Biochemist: The target is a DUF2187 domain-containing protein from Lactobacillaceae, possibly just one domain of it, and the binder is a nanobody.

Target: METNFQIGDRVACDKFASMSHDFVGSIERIYENSAVVEIIEHHKDDNVAVTDFHNRTVVSLKHMKKITA

Starting nanobody: EVQLVESGGGLVQPGGSLRLSCAASGFEFRYFSMAWFRQAPGKEREGVSGIKLLFGETYYADSVKGRFTISSDNAKNTVYLQMNSLRPEDTAVYYCARKVLGSGDILRPSNMAYWGKGTLVTVSS

Predicted structure:
Amino acid sequence: METNFQIGDRVACDKFASMSHDFVGSIERIYENSAVVEIIEHHKDDNVAVTDFHNRTVVSLKHMKKITA
Amino acid sequence: EVQLVESGGGLVQPGGSLRLSCAASGFEFRYFSMAWFRQAPGKEREGVSGIKLLFGETYYADSVKGRFTISSDNAKNTVYLQMNSLRPEDTAVYYCARKVLGSGDILRPSNMAYWGKGTLVTVSS
Repeated sequence: METNFQIGDRVACDKFASMSHDFVGSIERIYENSAVVEIIEHHKDDNVAVTDFHNRTVVSLKHMKKITA
Repeated sequence: EVQLVESGGGLVQPGGSLRLSCAASGFEFRYFSMAWFRQAPGKEREGVSGIKLLFGETYYADSVKGRFTISSDNAKNTVYLQMNSLRPEDTAVYYCARKVLGSGDILRPSNMAYWGKGTLVTVSS
């Protein structure tokens, strides 16, 4: 599990709740066990959920992984 | 190091078929979008087909819909373009590309971060 996250990191996020597919986010804020991510890539079936979230959601750090370019 | 290596080009008669391969290395394949572009002599490079690997979503230029099929083998880090019912106007150098992460048209050249060297496809009698 990757535990060294920073604001601006691109992360693969596990699907949850209203998000029916995994997605890619950019970290905007980090808390002890979670982060606020801007959703930057998502499956088309999640278009409505992403719009309802205003392109932001909270993801547990256990359910994200840093993507390196 | 990111590398994209195309193969499978060649000479084929009109109505024939070819399968192009793009072997990718140096990055975590499944999180990215990949696309095929082509460039004929004297023309601008144009998007042909794309695939969002994380989602399996596929995209096609209107000129190739129904004739070309993009697919991937994630275990082999490889993207394929099956080209059927080939026409002389499909003659071009075909390029594999990896899209920048984020929004943007998968068939737009300016949205690609890395390019292969290309493979020549010639459709001619």

How does the starting design sit?

Structural biologist: All structures and binding effects here come from computation, not experiment. Numbering is sequential along each chain, rather than by an antibody scheme. In CDR1, Glu28 forms a salt bridge with target Lys65, Tyr31 lies against Ala12 and Ile67, and Phe32 also meets Ile67. In CDR2, Leu54 rests on target Asp22 and Phe23, Phe55 on His42 and His43, and Glu57 on His43 and Lys44. In CDR3, Arg98 hydrogen-bonds to the backbone of target Ala69, and the Gly102 backbone to Glu41.

Biochemist: What does Y31H/S33D do in CDR1? Tyr31 covers target Ala12 and Ile67, while Ser33 grazes Glu41.

Structural biologist: The modelled interaction gets weaker, and no reliable pose emerges. Histidine offers less nonpolar surface, and aspartate may repel Glu41.

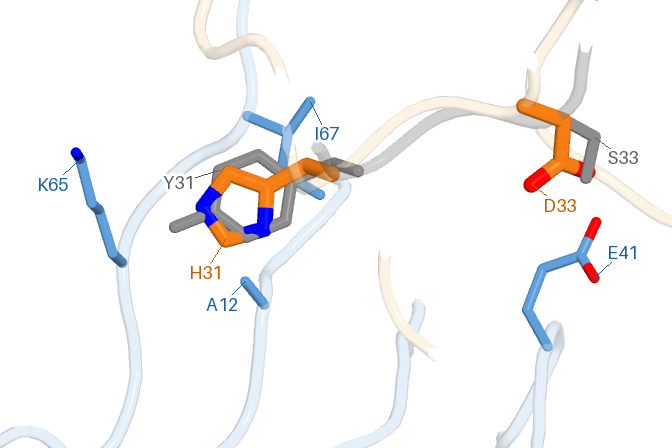
Y31H/S33D near target Ala12, Glu41, Lys65 and Ile67, with old side chains gray, new ones orange and target residues blue. In every panel, a dashed line is a polar contact in that particular model; the description keeps to bonds found in a majority of the models.

Biochemist: And K99Y/G102Y in CDR3? Lys99 only brushes target Glu41, to which the Gly102 backbone bonds.

Structural biologist: This weakens the modelled interaction and leaves the placement uncertain. Two large rings might crowd the loop.

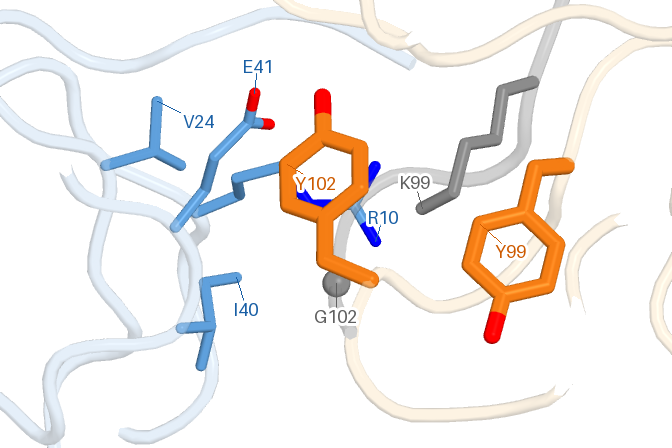
K99Y/G102Y with target Arg10, Val24, Ile40 and Glu41.

Biochemist: L54R/V100H replaces the leucine on target Asp22 and Phe23, and a CDR3 valine that skims Glu41.

Structural biologist: Again the modelled interaction is weaker, with no dependable pose. Losing nonpolar side chains could matter, but the cause is unclear.

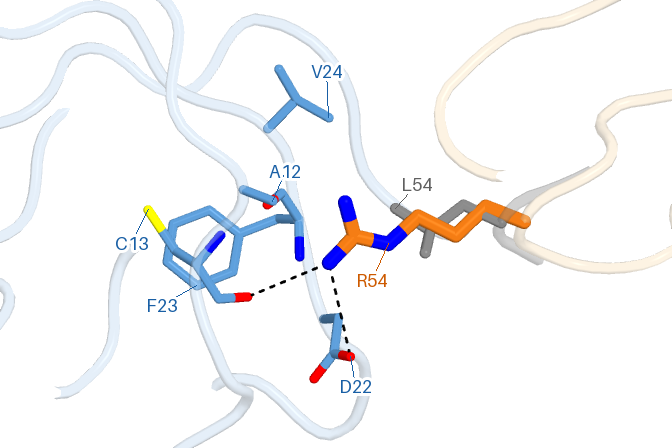
L54R with target Ala12, Cys13, Asp22, Phe23 and Val24.

Biochemist: What about F55Y/G102R, changing the ring on target His42 and His43 and the glycine beside Glu41?

Structural biologist: The modelled interaction gets stronger, so this becomes the parent sequence, the basis for further substitutions. Tyr55 keeps the histidine packing and adds hydrogen bonds to the backbones of target Asp22 and His43, plausibly through its hydroxyl. Binder Lys52 and Lys99 gain salt bridges to Glu41, although Arg102 sits near the like-charged target Arg10. Neither substitution can be credited alone.

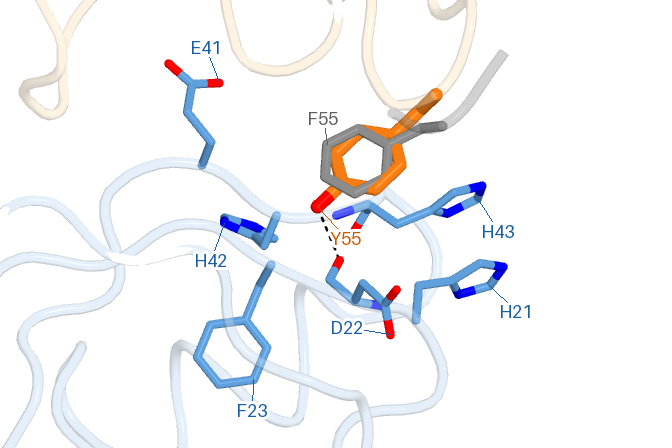
F55Y with target Asp22, Glu41, His42 and His43.

Biochemist: Y55F/E57R removes that hydroxyl and replaces Glu57, which lies along target Lys44 and bonds to its backbone.

Structural biologist: The modelled interaction gets much weaker, without a trustworthy pose. Arginine beside Lys44 may be repulsive, on top of any lost hydrogen bonding.

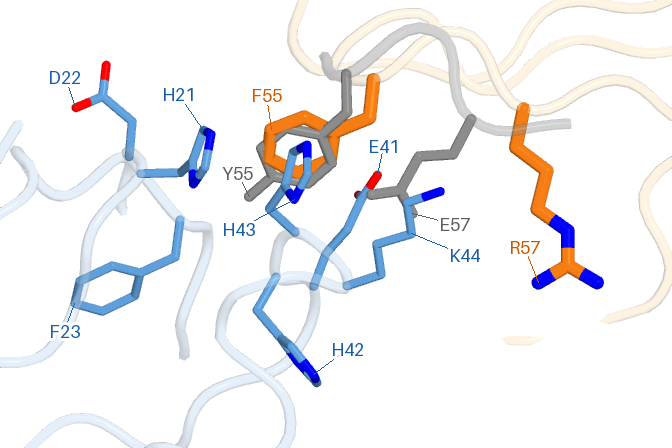
Y55F/E57R with target Asp22, His42, His43 and Lys44.

Biochemist: Suppose the same hydroxyl goes in Y55F/K99D, along with the lysine paired with target Glu41.

Structural biologist: The modelled interaction is essentially unchanged, and the parent sequence stays. Phe55 lies on target Glu41 and both histidines, while Asp99 finds a salt bridge with Arg10. Binder Tyr31 gains contacts with Arg10 and Val24. These gains may offset the lost bonds, which also include those of binder Lys52 and Glu57.

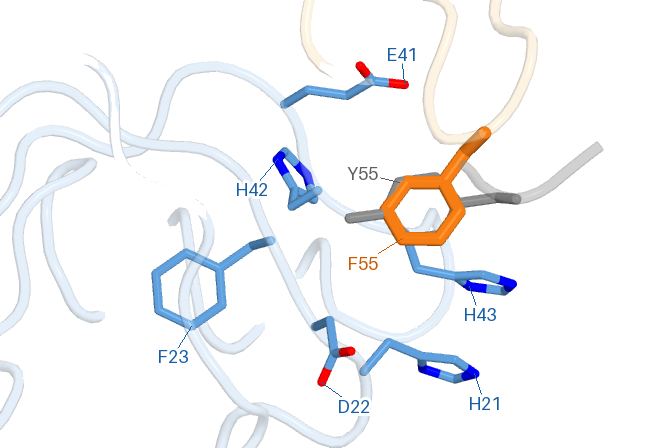
Y55F with target Asp22, Glu41, His42 and His43.

Biochemist: How about Y31F/K52N? Tyr31 meets target Ala12, Lys65 and Ile67, and Lys52 in CDR2 pairs with Glu41.

Structural biologist: It gives a weaker modelled interaction and no settled pose. Asparagine cannot form that salt bridge, though the missing tyrosine hydroxyl could also contribute.

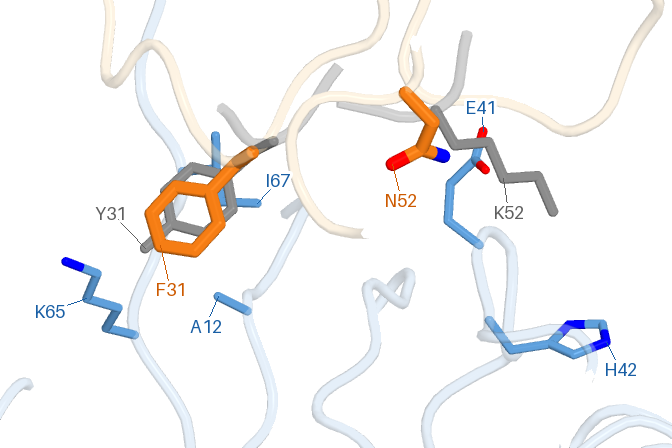
Y31F/K52N with target Ala12, Glu41, His42, Lys65 and Ile67.

Biochemist: In E28D/G104Y, the glutamate being replaced bonds to target Lys65 and Thr68, while Gly104 in CDR3 has no lasting contact.

Structural biologist: The modelled interaction strengthens, and both substitutions enter the parent sequence. Asp28 gives up the salt bridge but nestles against target Ile67 and Thr68, with a backbone-to-backbone hydrogen bond to Thr68. Binder Tyr31 reaches Val24, and Phe32 meets Ala69. The shorter side chain may let CDR1 approach the target's tail more closely. Tyr104 has no stable partner, but an indirect effect remains possible.

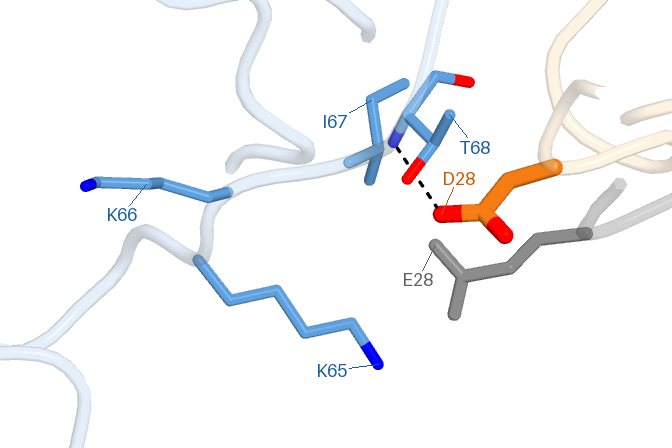
E28D with target Lys65, Ile67 and Thr68.

Biochemist: Y55T/R102Q swaps the tyrosine on the target histidines and the arginine, which now pairs with target Glu38 and touches Asn55.

Structural biologist: The modelled interaction weakens sharply, and the binder cannot be placed reliably. Threonine probably lacks the ring's reach, and glutamine has no charge to offer Glu38.

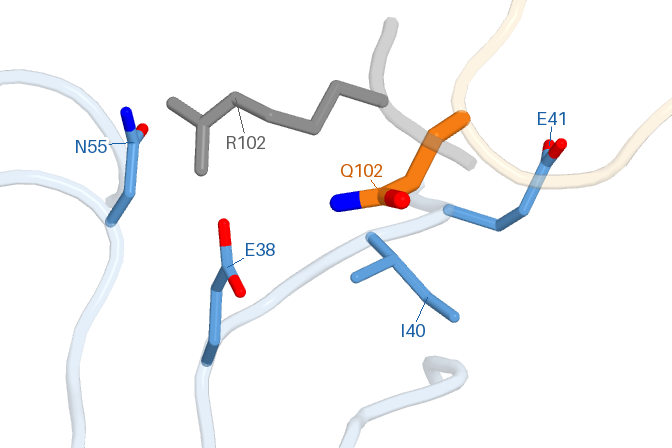
R102Q with target Glu38, Ile40, Glu41 and Asn55.

Biochemist: And Y31M/L101V? Tyr31 covers target Ala12, Val24 and Ile67 and bonds to Lys65; Leu101 in CDR3 leans on Arg10 and Ile40.

Structural biologist: The modelled interaction holds about level, so the parent sequence is retained. Met31 still covers Val24 and Ile67, suggesting that a nonpolar chain can substitute for the ring. Val101 hardly reaches Ile40, but binder Val100 and Arg102 pick up contacts with Arg10 and Ile39, respectively.

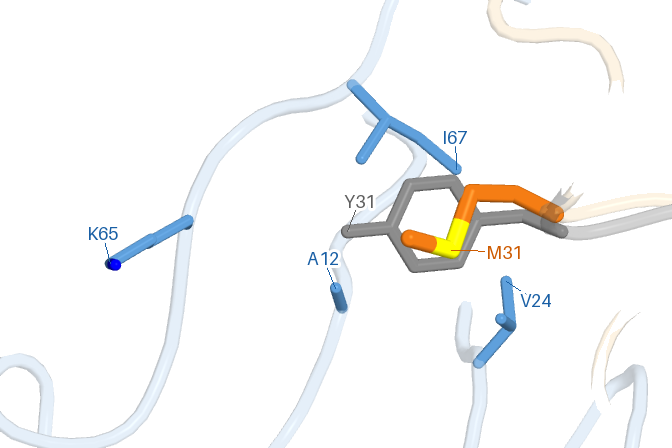
Y31M with target Ala12, Val24, Lys65 and Ile67.

Biochemist: F32L/S33K alters the ring on target Ala69 and the serine now hydrogen-bonded to Glu41. What happens?

Structural biologist: The modelled interaction gets weaker. Lys33 makes a salt bridge with Glu41, but Leu32 scarcely reaches Ala69, and binder Phe27, Asp28 and Tyr31 lose contacts with Ala69, Thr68 and Lys65, respectively. The new charge pair apparently cannot make up for a looser CDR1.

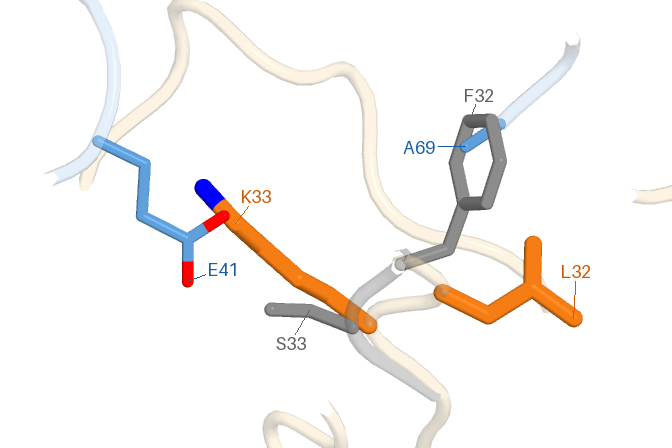
F32L/S33K with target Glu41 and Ala69, the old binder superposed on the new pose.

Biochemist: Y31R/K99F replaces the tyrosine over target Ala12, Val24 and Ile67, and the lysine bridging to Glu41.

Structural biologist: A far weaker modelled interaction results, with no credible pose. Arginine would bring charge to a nonpolar patch beside target Lys65, and phenylalanine cannot make a salt bridge.

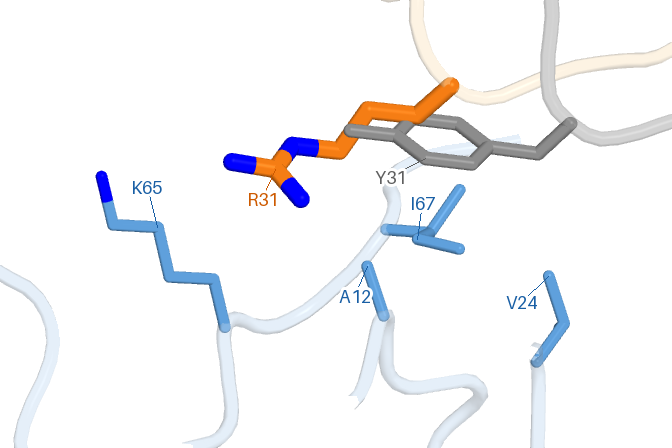
Y31R with target Ala12, Val24, Lys65 and Ile67.

Biochemist: What of K99R/A113D? Lys99 pairs with target Glu41, and Ala113, also in CDR3, has no persistent contact.

Structural biologist: The modelled interaction gets stronger, making this the new parent sequence. Arg99 keeps the salt bridge and adds a hydrogen bond to the backbone of target Ile40, as its broad guanidinium group might allow. Binder Val100, Arg102 and Tyr104 gain hydrogen bonds to Arg10, Ile39 and Thr51, respectively. Asp113 makes no consistent contact, so its share is unknown.

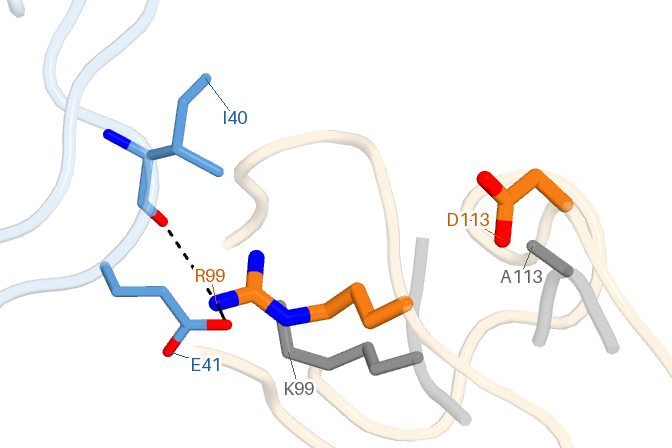
K99R/A113D with target Ile40 and Glu41.

Biochemist: D28I/Y104F changes the aspartate bonded to target Thr68 and the tyrosine bonded to Thr51.

Structural biologist: Here the modelled interaction is much weaker. Ile28 touches only Ile67, Phe104 lies against His42 instead, and binder Phe32 leaves Ala69. Nonpolar contact seems a poor replacement for the hydrogen bonds at one or both sites.

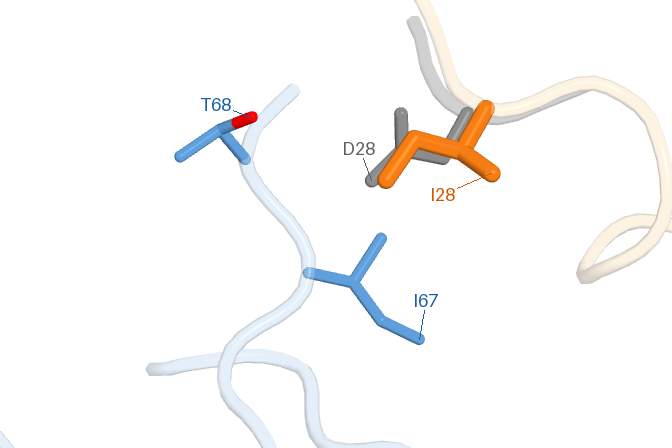
D28I with target Ile67 and Thr68.

Biochemist: Consider Y55F/R102G. Tyr55 bonds to target Asp22 and His43, while Arg102 lies across Glu38, Ile40 and Asn55, bonding to Ile39 and Asn55.

Structural biologist: The modelled interaction weakens greatly. Phe55 meets target His21, His42 and His43 without the hydrogen bonds, Gly102 makes only glancing contact, and binder Ser33 releases Glu41. Since Y55F is tolerated alongside K99D, losing the arginine may be the larger cost, though the backgrounds differ.

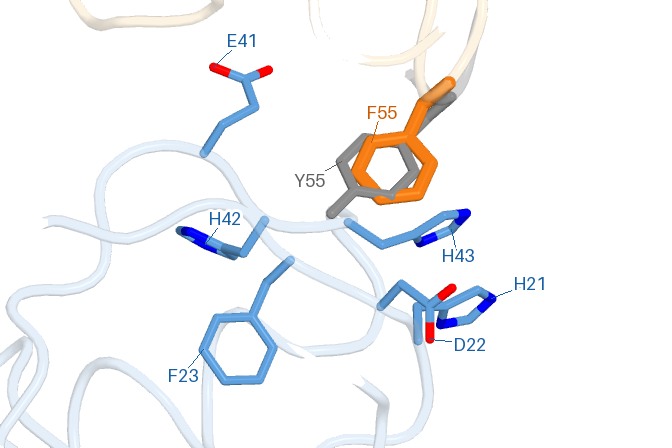
Y55F with target His21, Asp22, His42 and His43.

Biochemist: And Y55A/R102I, at those same sites on the target histidines and the Glu38 to Ile40 strand?

Structural biologist: The modelled interaction also gets far weaker, and no convincing pose appears. Alanine presumably leaves the histidines uncovered, while isoleucine cannot reproduce arginine's hydrogen bonds.

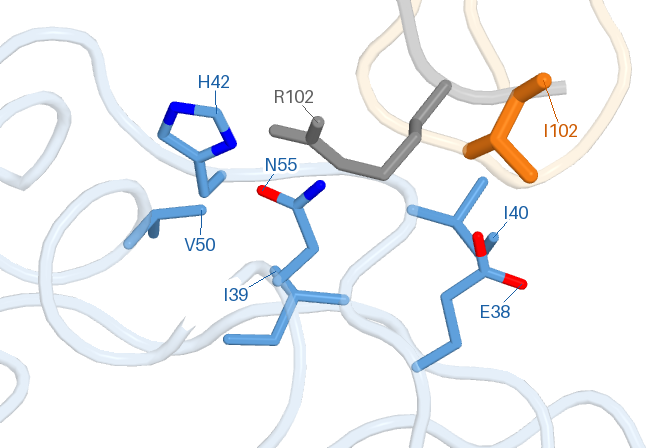
R102I with target Glu38, Ile39, Ile40 and Asn55, the variant superposed on the earlier design's pose.

Biochemist: G26D/Y31R changes a CDR1 glycine that just brushes target Thr68, plus the tyrosine spanning Ala12, Val24, Lys65 and Ile67.

Structural biologist: It makes the modelled interaction much weaker. Asp26 only skims Thr68 and Ala69, Arg31 retains just Ile67, and binder Tyr104 loses Thr51. Both designs with Arg31 fare badly, suggesting that charge suits this patch poorly, although neither isolates it.

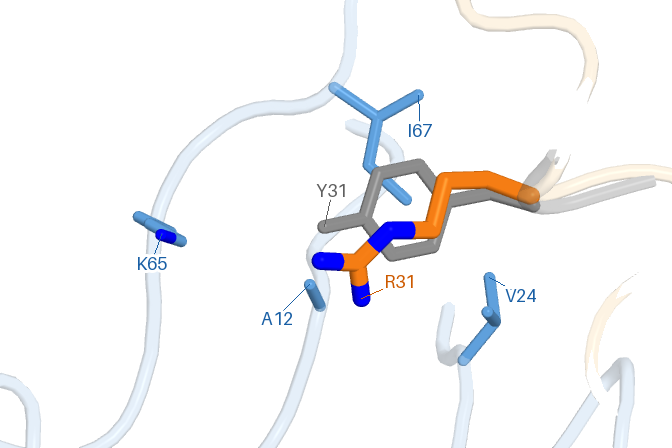
Y31R with target Ala12, Val24, Lys65 and Ile67.

Biochemist: How does F27Y/L54R fare? Phe27 in CDR1 rests on target Ala69, and Leu54 is now only lightly against Asp22 and Val24.

Structural biologist: The modelled interaction weakens. Tyr27 stays on Ala69 and Arg54 forms a salt bridge with Asp22, but binder Tyr55 loses its bond to His43. The arginine may disturb its neighbour.

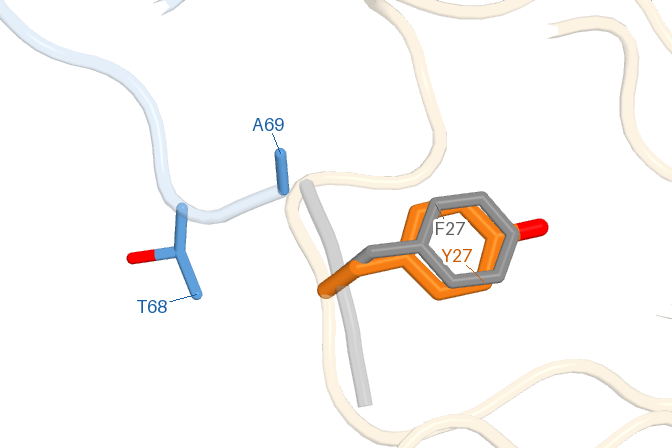
F27Y with target Thr68 and Ala69.

Biochemist: D28F/K52H replaces the aspartate against target Ile67 and Thr68, and the lysine now bonded to the backbone of His42.

Structural biologist: The modelled interaction gets much weaker, and the binder shifts. Phe28 lies on Lys65 and Ile67 without the Thr68 bonds, and His52 bonds to Glu41. CDR3 gains some contacts, but binder Tyr31 leaves Val24 and Ser33 leaves Glu41. As with isoleucine, a bulky nonpolar residue at 28 may displace CDR1.

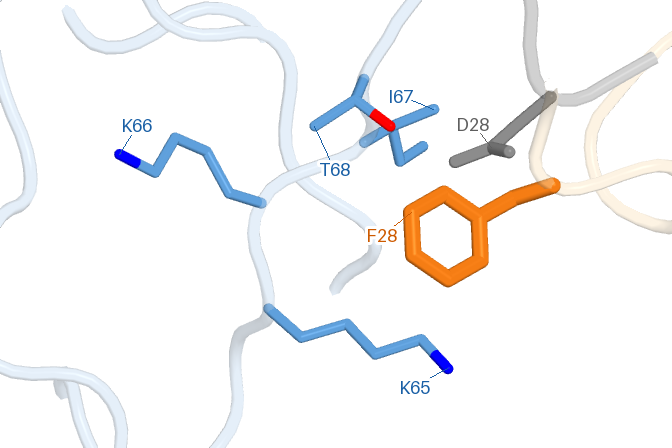
D28F with target Lys65, Ile67 and Thr68.

Biochemist: Which design comes out best overall?

Structural biologist: The one carrying E28D/F55Y/K99R/G102R/G104Y/A113D. Its modelled interaction is far stronger than the starting design's, and its interface is predicted with confidence.

Final nanobody: EVQLVESGGGLVQPGGSLRLSCAASGFDFRYFSMAWFRQAPGKEREGVSGIKLLYGETYYADSVKGRFTISSDNAKNTVYLQMNSLRPEDTAVYYCARRVLRSYDILRPSNMDYWGKGTLVTVSS

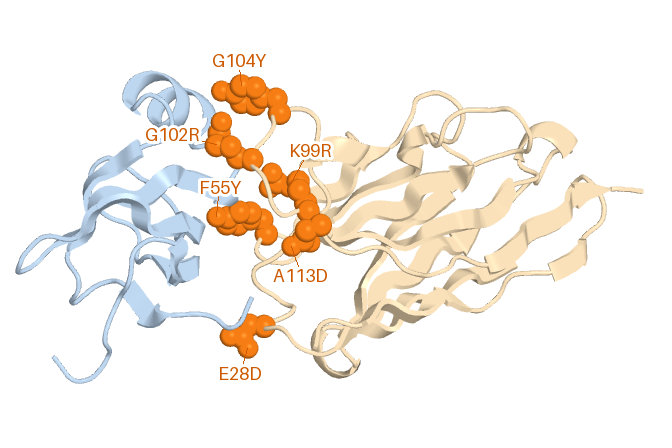
The final complex, with the target pale blue, the binder pale orange and side chains that differ from the start as orange spheres.

Biochemist: So what does this target want from a binder?

Structural biologist: The substitutions come in pairs, so individual preferences are inferences. In CDR1, the predictions favor a short, polar aspartate at 28 against target Thr68, with phenylalanines at 27 and 32 on Ala69. Position 31 suits tyrosine, or perhaps methionine, over the nonpolar patch around Val24 and Ile67, and a small serine at 33 bonds to Glu41.

In CDR2, they favor an aromatic ring at 55, preferably tyrosine, on target His42 and His43, with Lys52 and Glu57 bonding to the nearby target backbone. In CDR3, they favor arginine at 99 for target Glu41, arginine at 102 along Glu38 to Ile40 and Asn55, and tyrosine at 104 for Thr51.

They argue against bulky nonpolar residues at 28, arginine at 31, 54 or 57, small side chains at 55, aromatics at 99, and giving up Arg102. A new salt bridge is not enough if neighbouring packing and hydrogen bonds are lost.